# Fitting a minibinder to 4-amino-4-deoxychorismate mutase

A surface that mixes hydrophobic and charged groups poses a chemical problem: a binder must cover the former without stripping water from the latter and leaving them unpaired. This site on 4-amino-4-deoxychorismate mutase from Streptomyces pristinaespiralis sets methionines and isoleucines among aspartates and arginines. All structures and outcomes here were computed, not measured.

Target sequence: MTPPAIPAAPPATGPAAATDPLDALRARLDAADAALLDAVRTRLDICLRIGEYKRLHQVPMMQPHRIAQVHANAARYAADHGIDPAFLRTLYDTIITETCRLEDEWIASGGAPVPTPVHASASARGAVS

Starting binder, 63 residues: MSPYEYYKIYKILDDPLRRAEARVAALAADEDADEEEREDAKRTARILRRRLQLFEERYGFVQ

All mutations were made in the binder. Each variant was built from, and compared with, the best design so far, called the baseline.

## 1. Arg18Trp and Gln53Asn

Arg18, in the binder's first helix, lay against the like-charged target Arg89; Gln53, in the second, had no lasting contact. Predicted binding was stronger, and both mutations were kept. Trp18 rested on target Ala86 and Arg89, plausibly replacing repulsion with packing, although it was not tested alone.

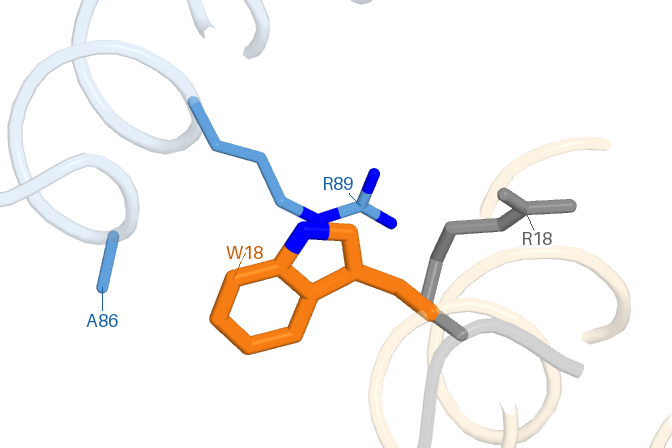
Arg18Trp beside target Ala86 and Arg89, with the old side chain gray, the new orange and target residues blue. Each close-up shows one of several predicted models, with close polar atoms joined by dashes; only those that persist from model to model count as bonds in the text.

## 2. Tyr7Phe, Ala22Arg and Glu56Ile

Tyr7 sat among target Ile67, Asp93, Ile96, Thr97 and Cys100, hydrogen bonding to Asp93. Ala22 had no regular partner, and Glu56 grazed target His65. The variant gave a predicted gain and became the baseline. Phe7 retained the packing without the hydrogen bond, and Ile56 met target Pro64; either nonpolar contact may have helped.

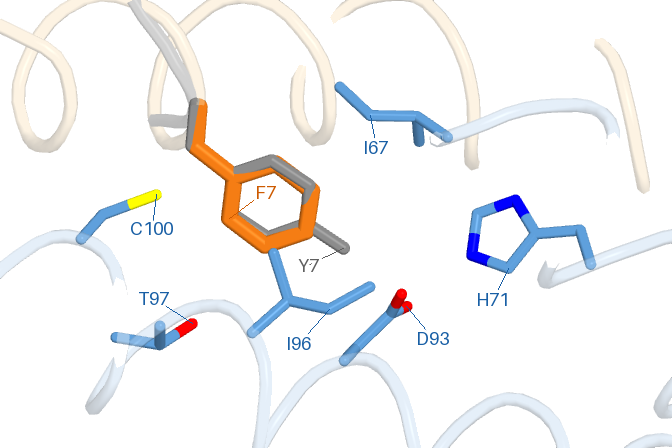
Tyr7Phe among target Ile67, His71, Asp93, Ile96, Thr97 and Cys100.

## 3. Phe7His and Phe61Val

Phe7 occupied that same pocket, while Phe61, in the binder's terminal loop, touched target Pro64. Predicted binding was far weaker, and the baseline stood. His7 hydrogen bonded to target Asp93 and Thr97 but left Ile67, and Val61 met target His65. The new bonds probably could not replace the hydrophobic packing.

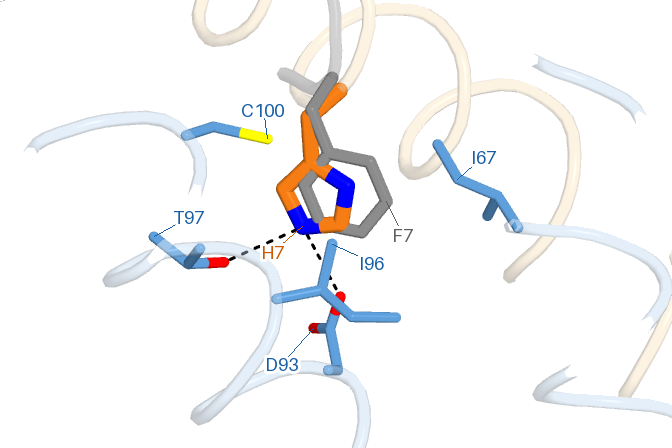
Phe7His among target Ile67, Asp93, Ile96, Thr97 and Cys100.

## 4. Pro3Leu and Phe7Tyr

Pro3 began the first helix against target Met62, Cys100, Glu103 and Ile107, a turn from the pocketed Phe7. The variant was predicted to bind worse and was dropped. Tyr7 bonded to target His71 and Asp93, but Leu3 lost Ile107, and binder Ser2 and Tyr4 lost contacts, suggesting a poorly seated helix tip.

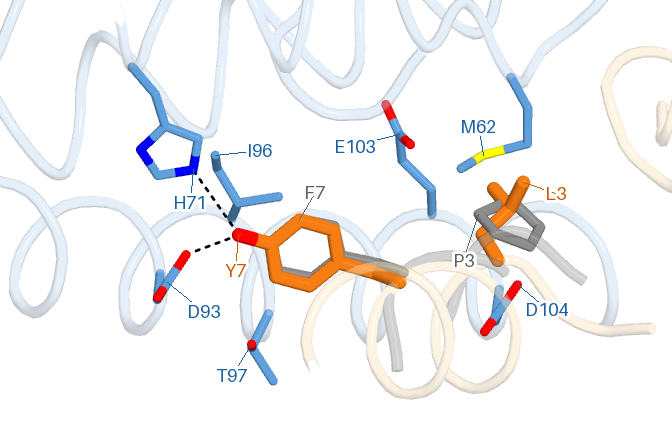
Pro3Leu and Phe7Tyr with target Met62, His71, Asp93 and Asp104.

## 5. Tyr10Trp

Tyr10, on the first helix, leaned on target Ile67. Predicted binding was reduced, so tyrosine stayed. Trp10 also reached target His71, but binder Phe7 lost contact with Asp93; the larger ring may have disturbed its neighbor.

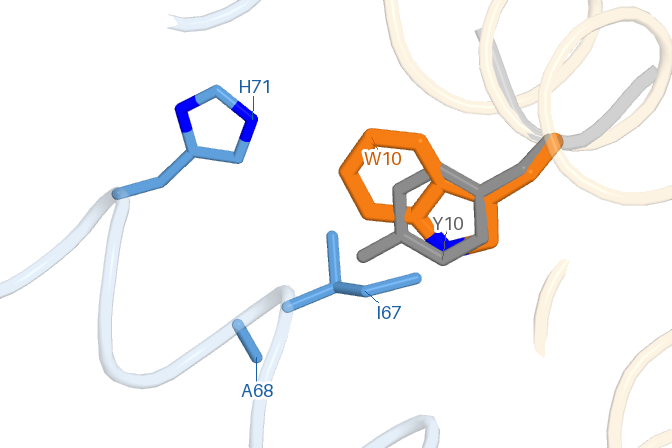
Tyr10Trp beside target Ile67, Ala68 and His71.

## 6. Tyr4Phe and Lys11Tyr

Tyr4 covered target Thr97, Cys100 and Arg101, and Lys11 lay against target Asp93. A large predicted loss ruled the pair out. Both replacements kept those partners, so the contacts explain little, though removing a positive charge beside Asp93 may have been costly.

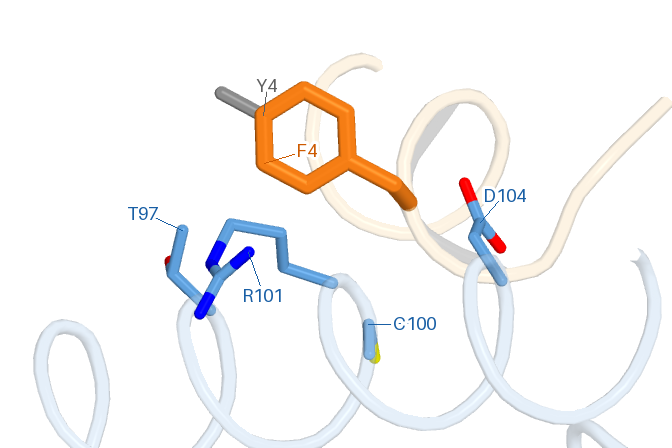
Tyr4Phe with target Thr97, Cys100, Arg101 and Asp104.

## 7. Asp15Asn

Asp15 formed a salt bridge with target Arg89 but sat near the negative target Asp93. Predicted binding was slightly improved, and the mutation was retained. Asn15 hydrogen bonded to both. A neutral amide can donate and accept hydrogen bonds, which likely suited a position between opposite charges.

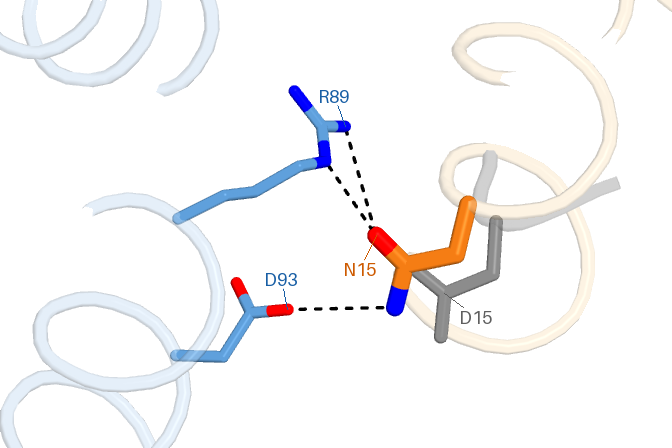
Asp15Asn with target Arg89 and Asp93.

## 8. Pro3His, Tyr10Trp and Trp18Tyr

Pro3 touched a target patch that included Ile107, Tyr10 touched Ile67, and Trp18 now spanned Pro85, Ala86 and Arg89. The variant was predicted to bind far worse and was discarded. His3 bonded to target Glu103 but left Ile107, Trp10 added His71, and Tyr18 kept only Arg89. Lost packing may have compounded the cost already seen for Trp10.

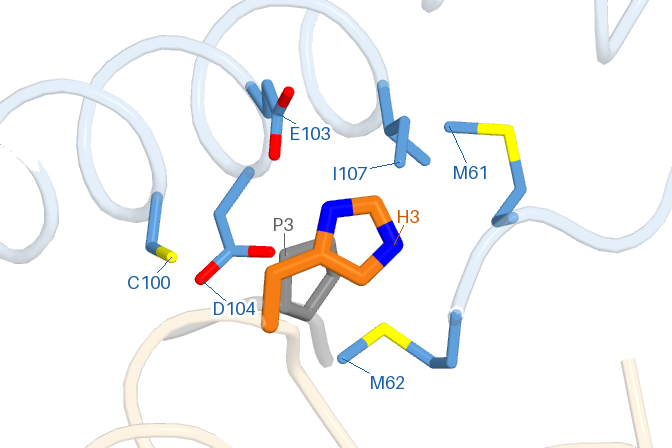
Pro3His with target Met61, Met62, Glu103 and Ile107.

## 9. Phe7His

Phe7 bridged target Ile67 and the helix bearing Ile96. Its replacement alone brought a predicted loss, and phenylalanine remained. His7 bonded to target Thr97 but lost Ile67 and Asp93, suggesting that the smaller, more polar ring filled the pocket less well.

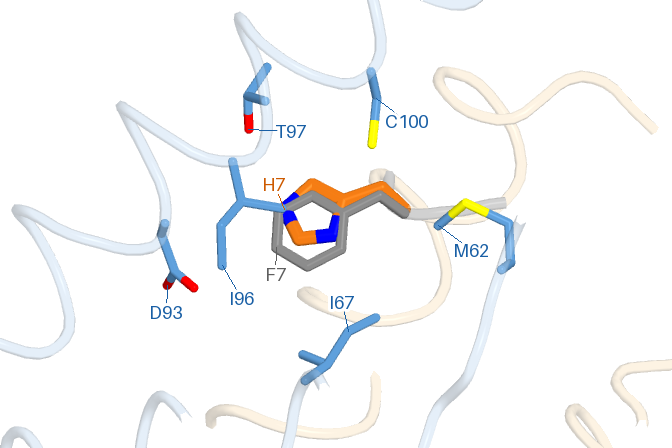
Phe7His with target Met62, Ile67, Asp93 and Thr97.

## 10. Gly60Pro and Phe61Asp

Binder Gly60 and Phe61 now only brushed the target around its own Pro60. Predicted binding was stronger, and both mutations entered the baseline. The new residues remained peripheral, while binder Phe7 gained target Met62. Proline may have stiffened the loop, but direct contacts offer no explanation.

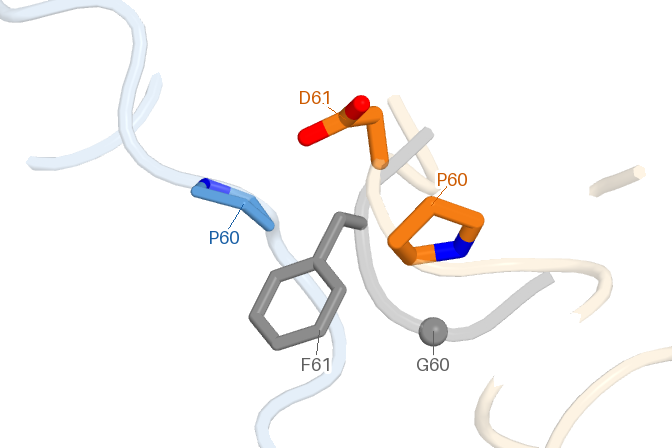
Binder Gly60Pro and Phe61Asp near target Pro60.

## 11. Tyr10Lys and Val62Phe

Tyr10 rested on target Ile67; binder Val62 touched target Met62 and shared a backbone hydrogen bond with Met61. Predicted binding was greatly reduced, and neither mutation was kept. The binder could not be placed reliably, so its new contacts and the cause remained uncertain.

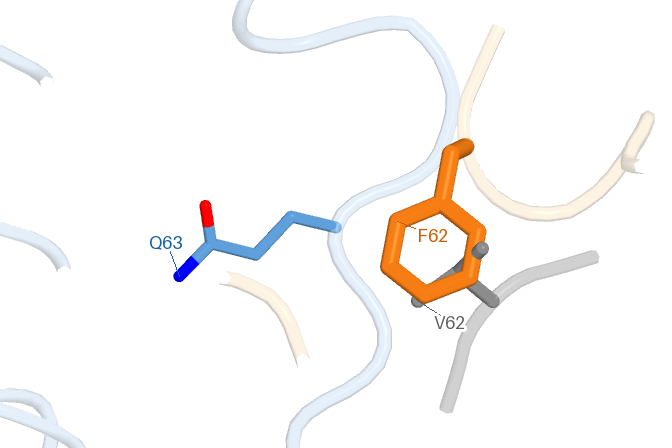
Val62Phe near target Gln63, with the old binder overlaid on the new pose.

## 12. Lys8Gln and Thr44Arg

Neither Lys8 in the first helix nor Thr44 in the second consistently touched the target. A slight predicted gain carried both mutations forward. Gln8 hydrogen bonded to target Thr97, making it a likelier contributor than Arg44, which found no partner.

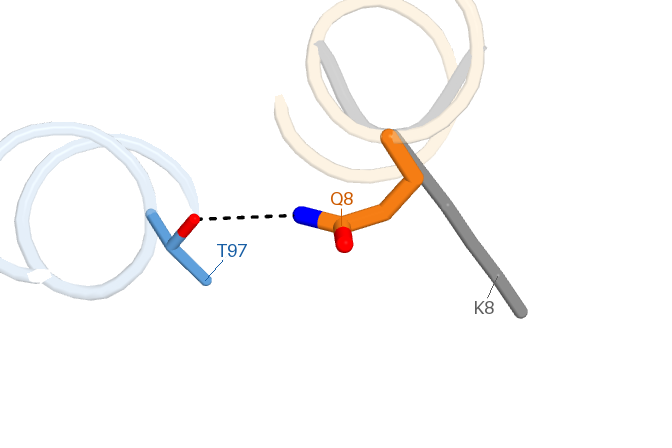
Lys8Gln beside target Thr97.

## 13. Pro3Leu, Phe7Tyr and Leu52Lys

Pro3 and Phe7 shared target Met62 and Cys100, whereas Leu52 lay outside the interface. Predicted binding was essentially unchanged, and the baseline held. Leu3 again lost target Ile107, and Tyr7 bonded to His71 and Asp93. New packing by binder Gln63 on target Met61 and Ile107 may have offset the pair's earlier penalty.

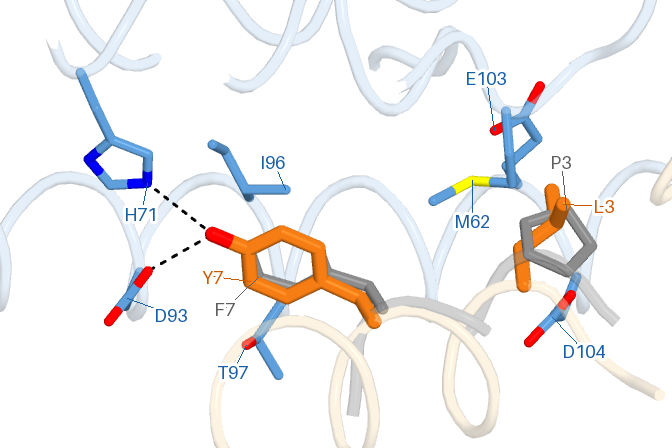
Phe7Tyr and Pro3Leu with target Met62, His71, Asp93 and Asp104.

## 14. Tyr4Thr, Asp14Glu and Trp18Lys

Tyr4 lay across target Thr97, Cys100 and Arg101, while Asp14 paired with target Arg89 and Trp18 covered it. Predicted binding was much weaker, and the variant was set aside. The binder shifted: Thr4 traded packing for hydrogen bonds, Glu14 kept the salt bridge but approached target Asp93, and Lys18 scarcely reached Arg89. Lost aromatic surface and charge repulsion could both have contributed.

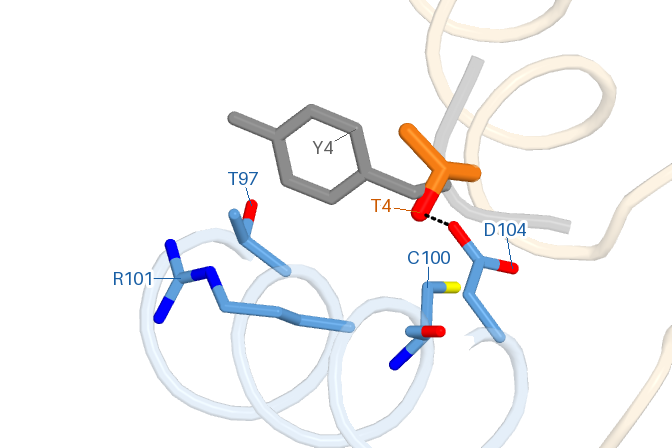
Tyr4Thr with target Thr97, Cys100, Arg101 and Asp104.

## 15. Pro3Ala, Phe7Tyr and Arg44Thr

Pro3 reached from target Met61 to Ile107, Phe7 filled its pocket, and Arg44 had no partner. The variant was predicted to bind about as well and was not adopted. Ala3 covered less of the target, a deficit perhaps balanced by hydrogen bonds from Tyr7 to target His71 and Asp93.

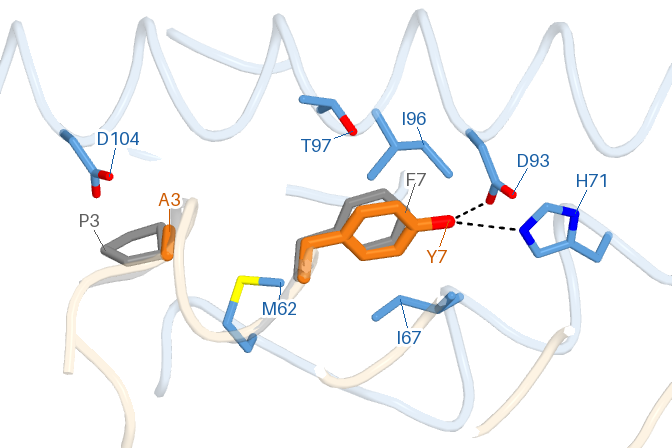
Phe7Tyr and Pro3Ala with target Met62, Ile67, His71 and Asp93.

## 16. Trp18Asp

Trp18 spanned target Pro85, Ala86 and Arg89. Predicted binding was about the same, so tryptophan stayed. Asp18 formed a salt bridge with Arg89, apparently compensating for the lost packing.

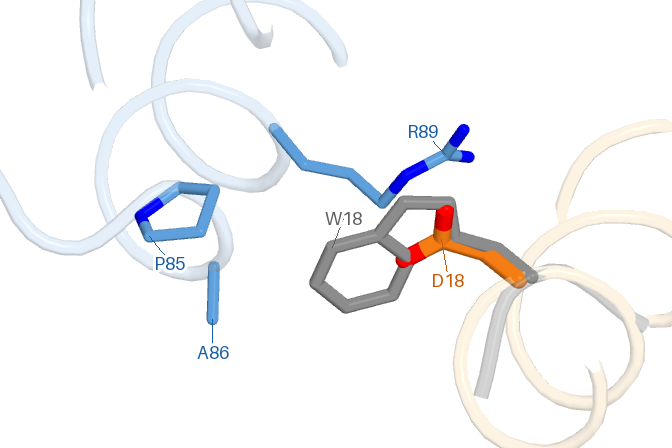
Trp18Asp beside target Pro85, Ala86 and Arg89.

## 17. Asp14Gln, Asn15His and Ile56Trp

Asp14 and Asn15 both engaged target Arg89, and Ile56 touched target Pro64. The predicted loss was large, leaving the baseline in place. Gln14 replaced the salt bridge with a hydrogen bond, His15 bonded only to target Asp93, and Trp56 stayed on Pro64. A looser hold on Arg89 was one plausible cause.

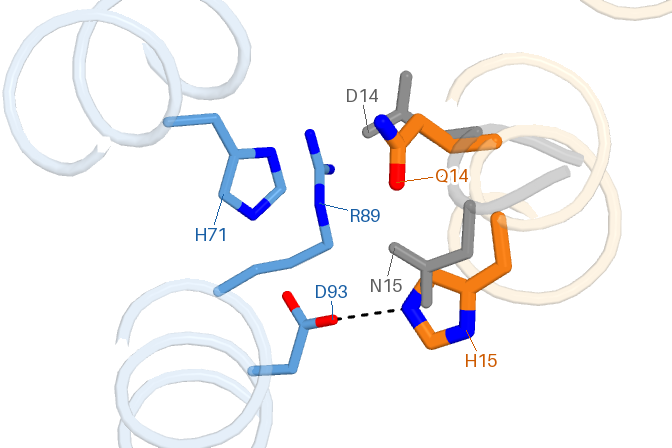
Asn15His and Asp14Gln with target His71, Arg89 and Asp93.

## What the predictions favor

The best design, variant 12, was predicted to bind far better than the start, with a confidently modelled interface. It carried Tyr7Phe, Lys8Gln, Asp15Asn, Arg18Trp, Ala22Arg, Thr44Arg, Gln53Asn, Glu56Ile, Gly60Pro and Phe61Asp.

Final sequence: MSPYEYFQIYKILDNPLWRAERRVAALAADEDADEEEREDAKRRARILRRRLNLFIERYPDVQ

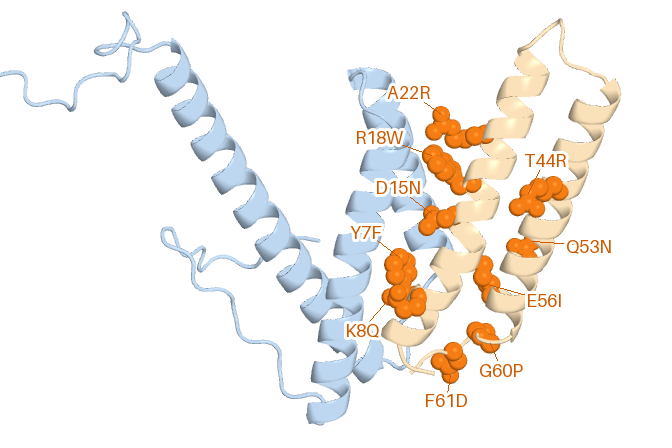
The final complex, with the target pale blue, the binder pale orange and side chains that differ from the start as orange spheres.

The binder's first helix carried most of the interface. Near its start, the predictions favored rings: Pro3 and Tyr4 around target Cys100, Phe7 between target Ile67 and Ile96, and Tyr10 on Ile67. Tyrosine at position 7 was tolerated in some combinations. For the target's polar groups, they favored Gln8 and Lys11 near Thr97, Asp14 against Arg89, and neutral Asn15 between Arg89 and Asp93. Position 18 accepted either tryptophan packing or an aspartate salt bridge, while binder Ile56 and Val62 added nonpolar contacts.

The predictions disfavored histidine at position 7 and tryptophan at 10. Combined mutations also cautioned, less conclusively, against a positive charge at 18 and against replacing Tyr4, Lys11, Asp14 or Val62. Extra hydrogen bonds were not a dependable substitute for hydrophobic packing.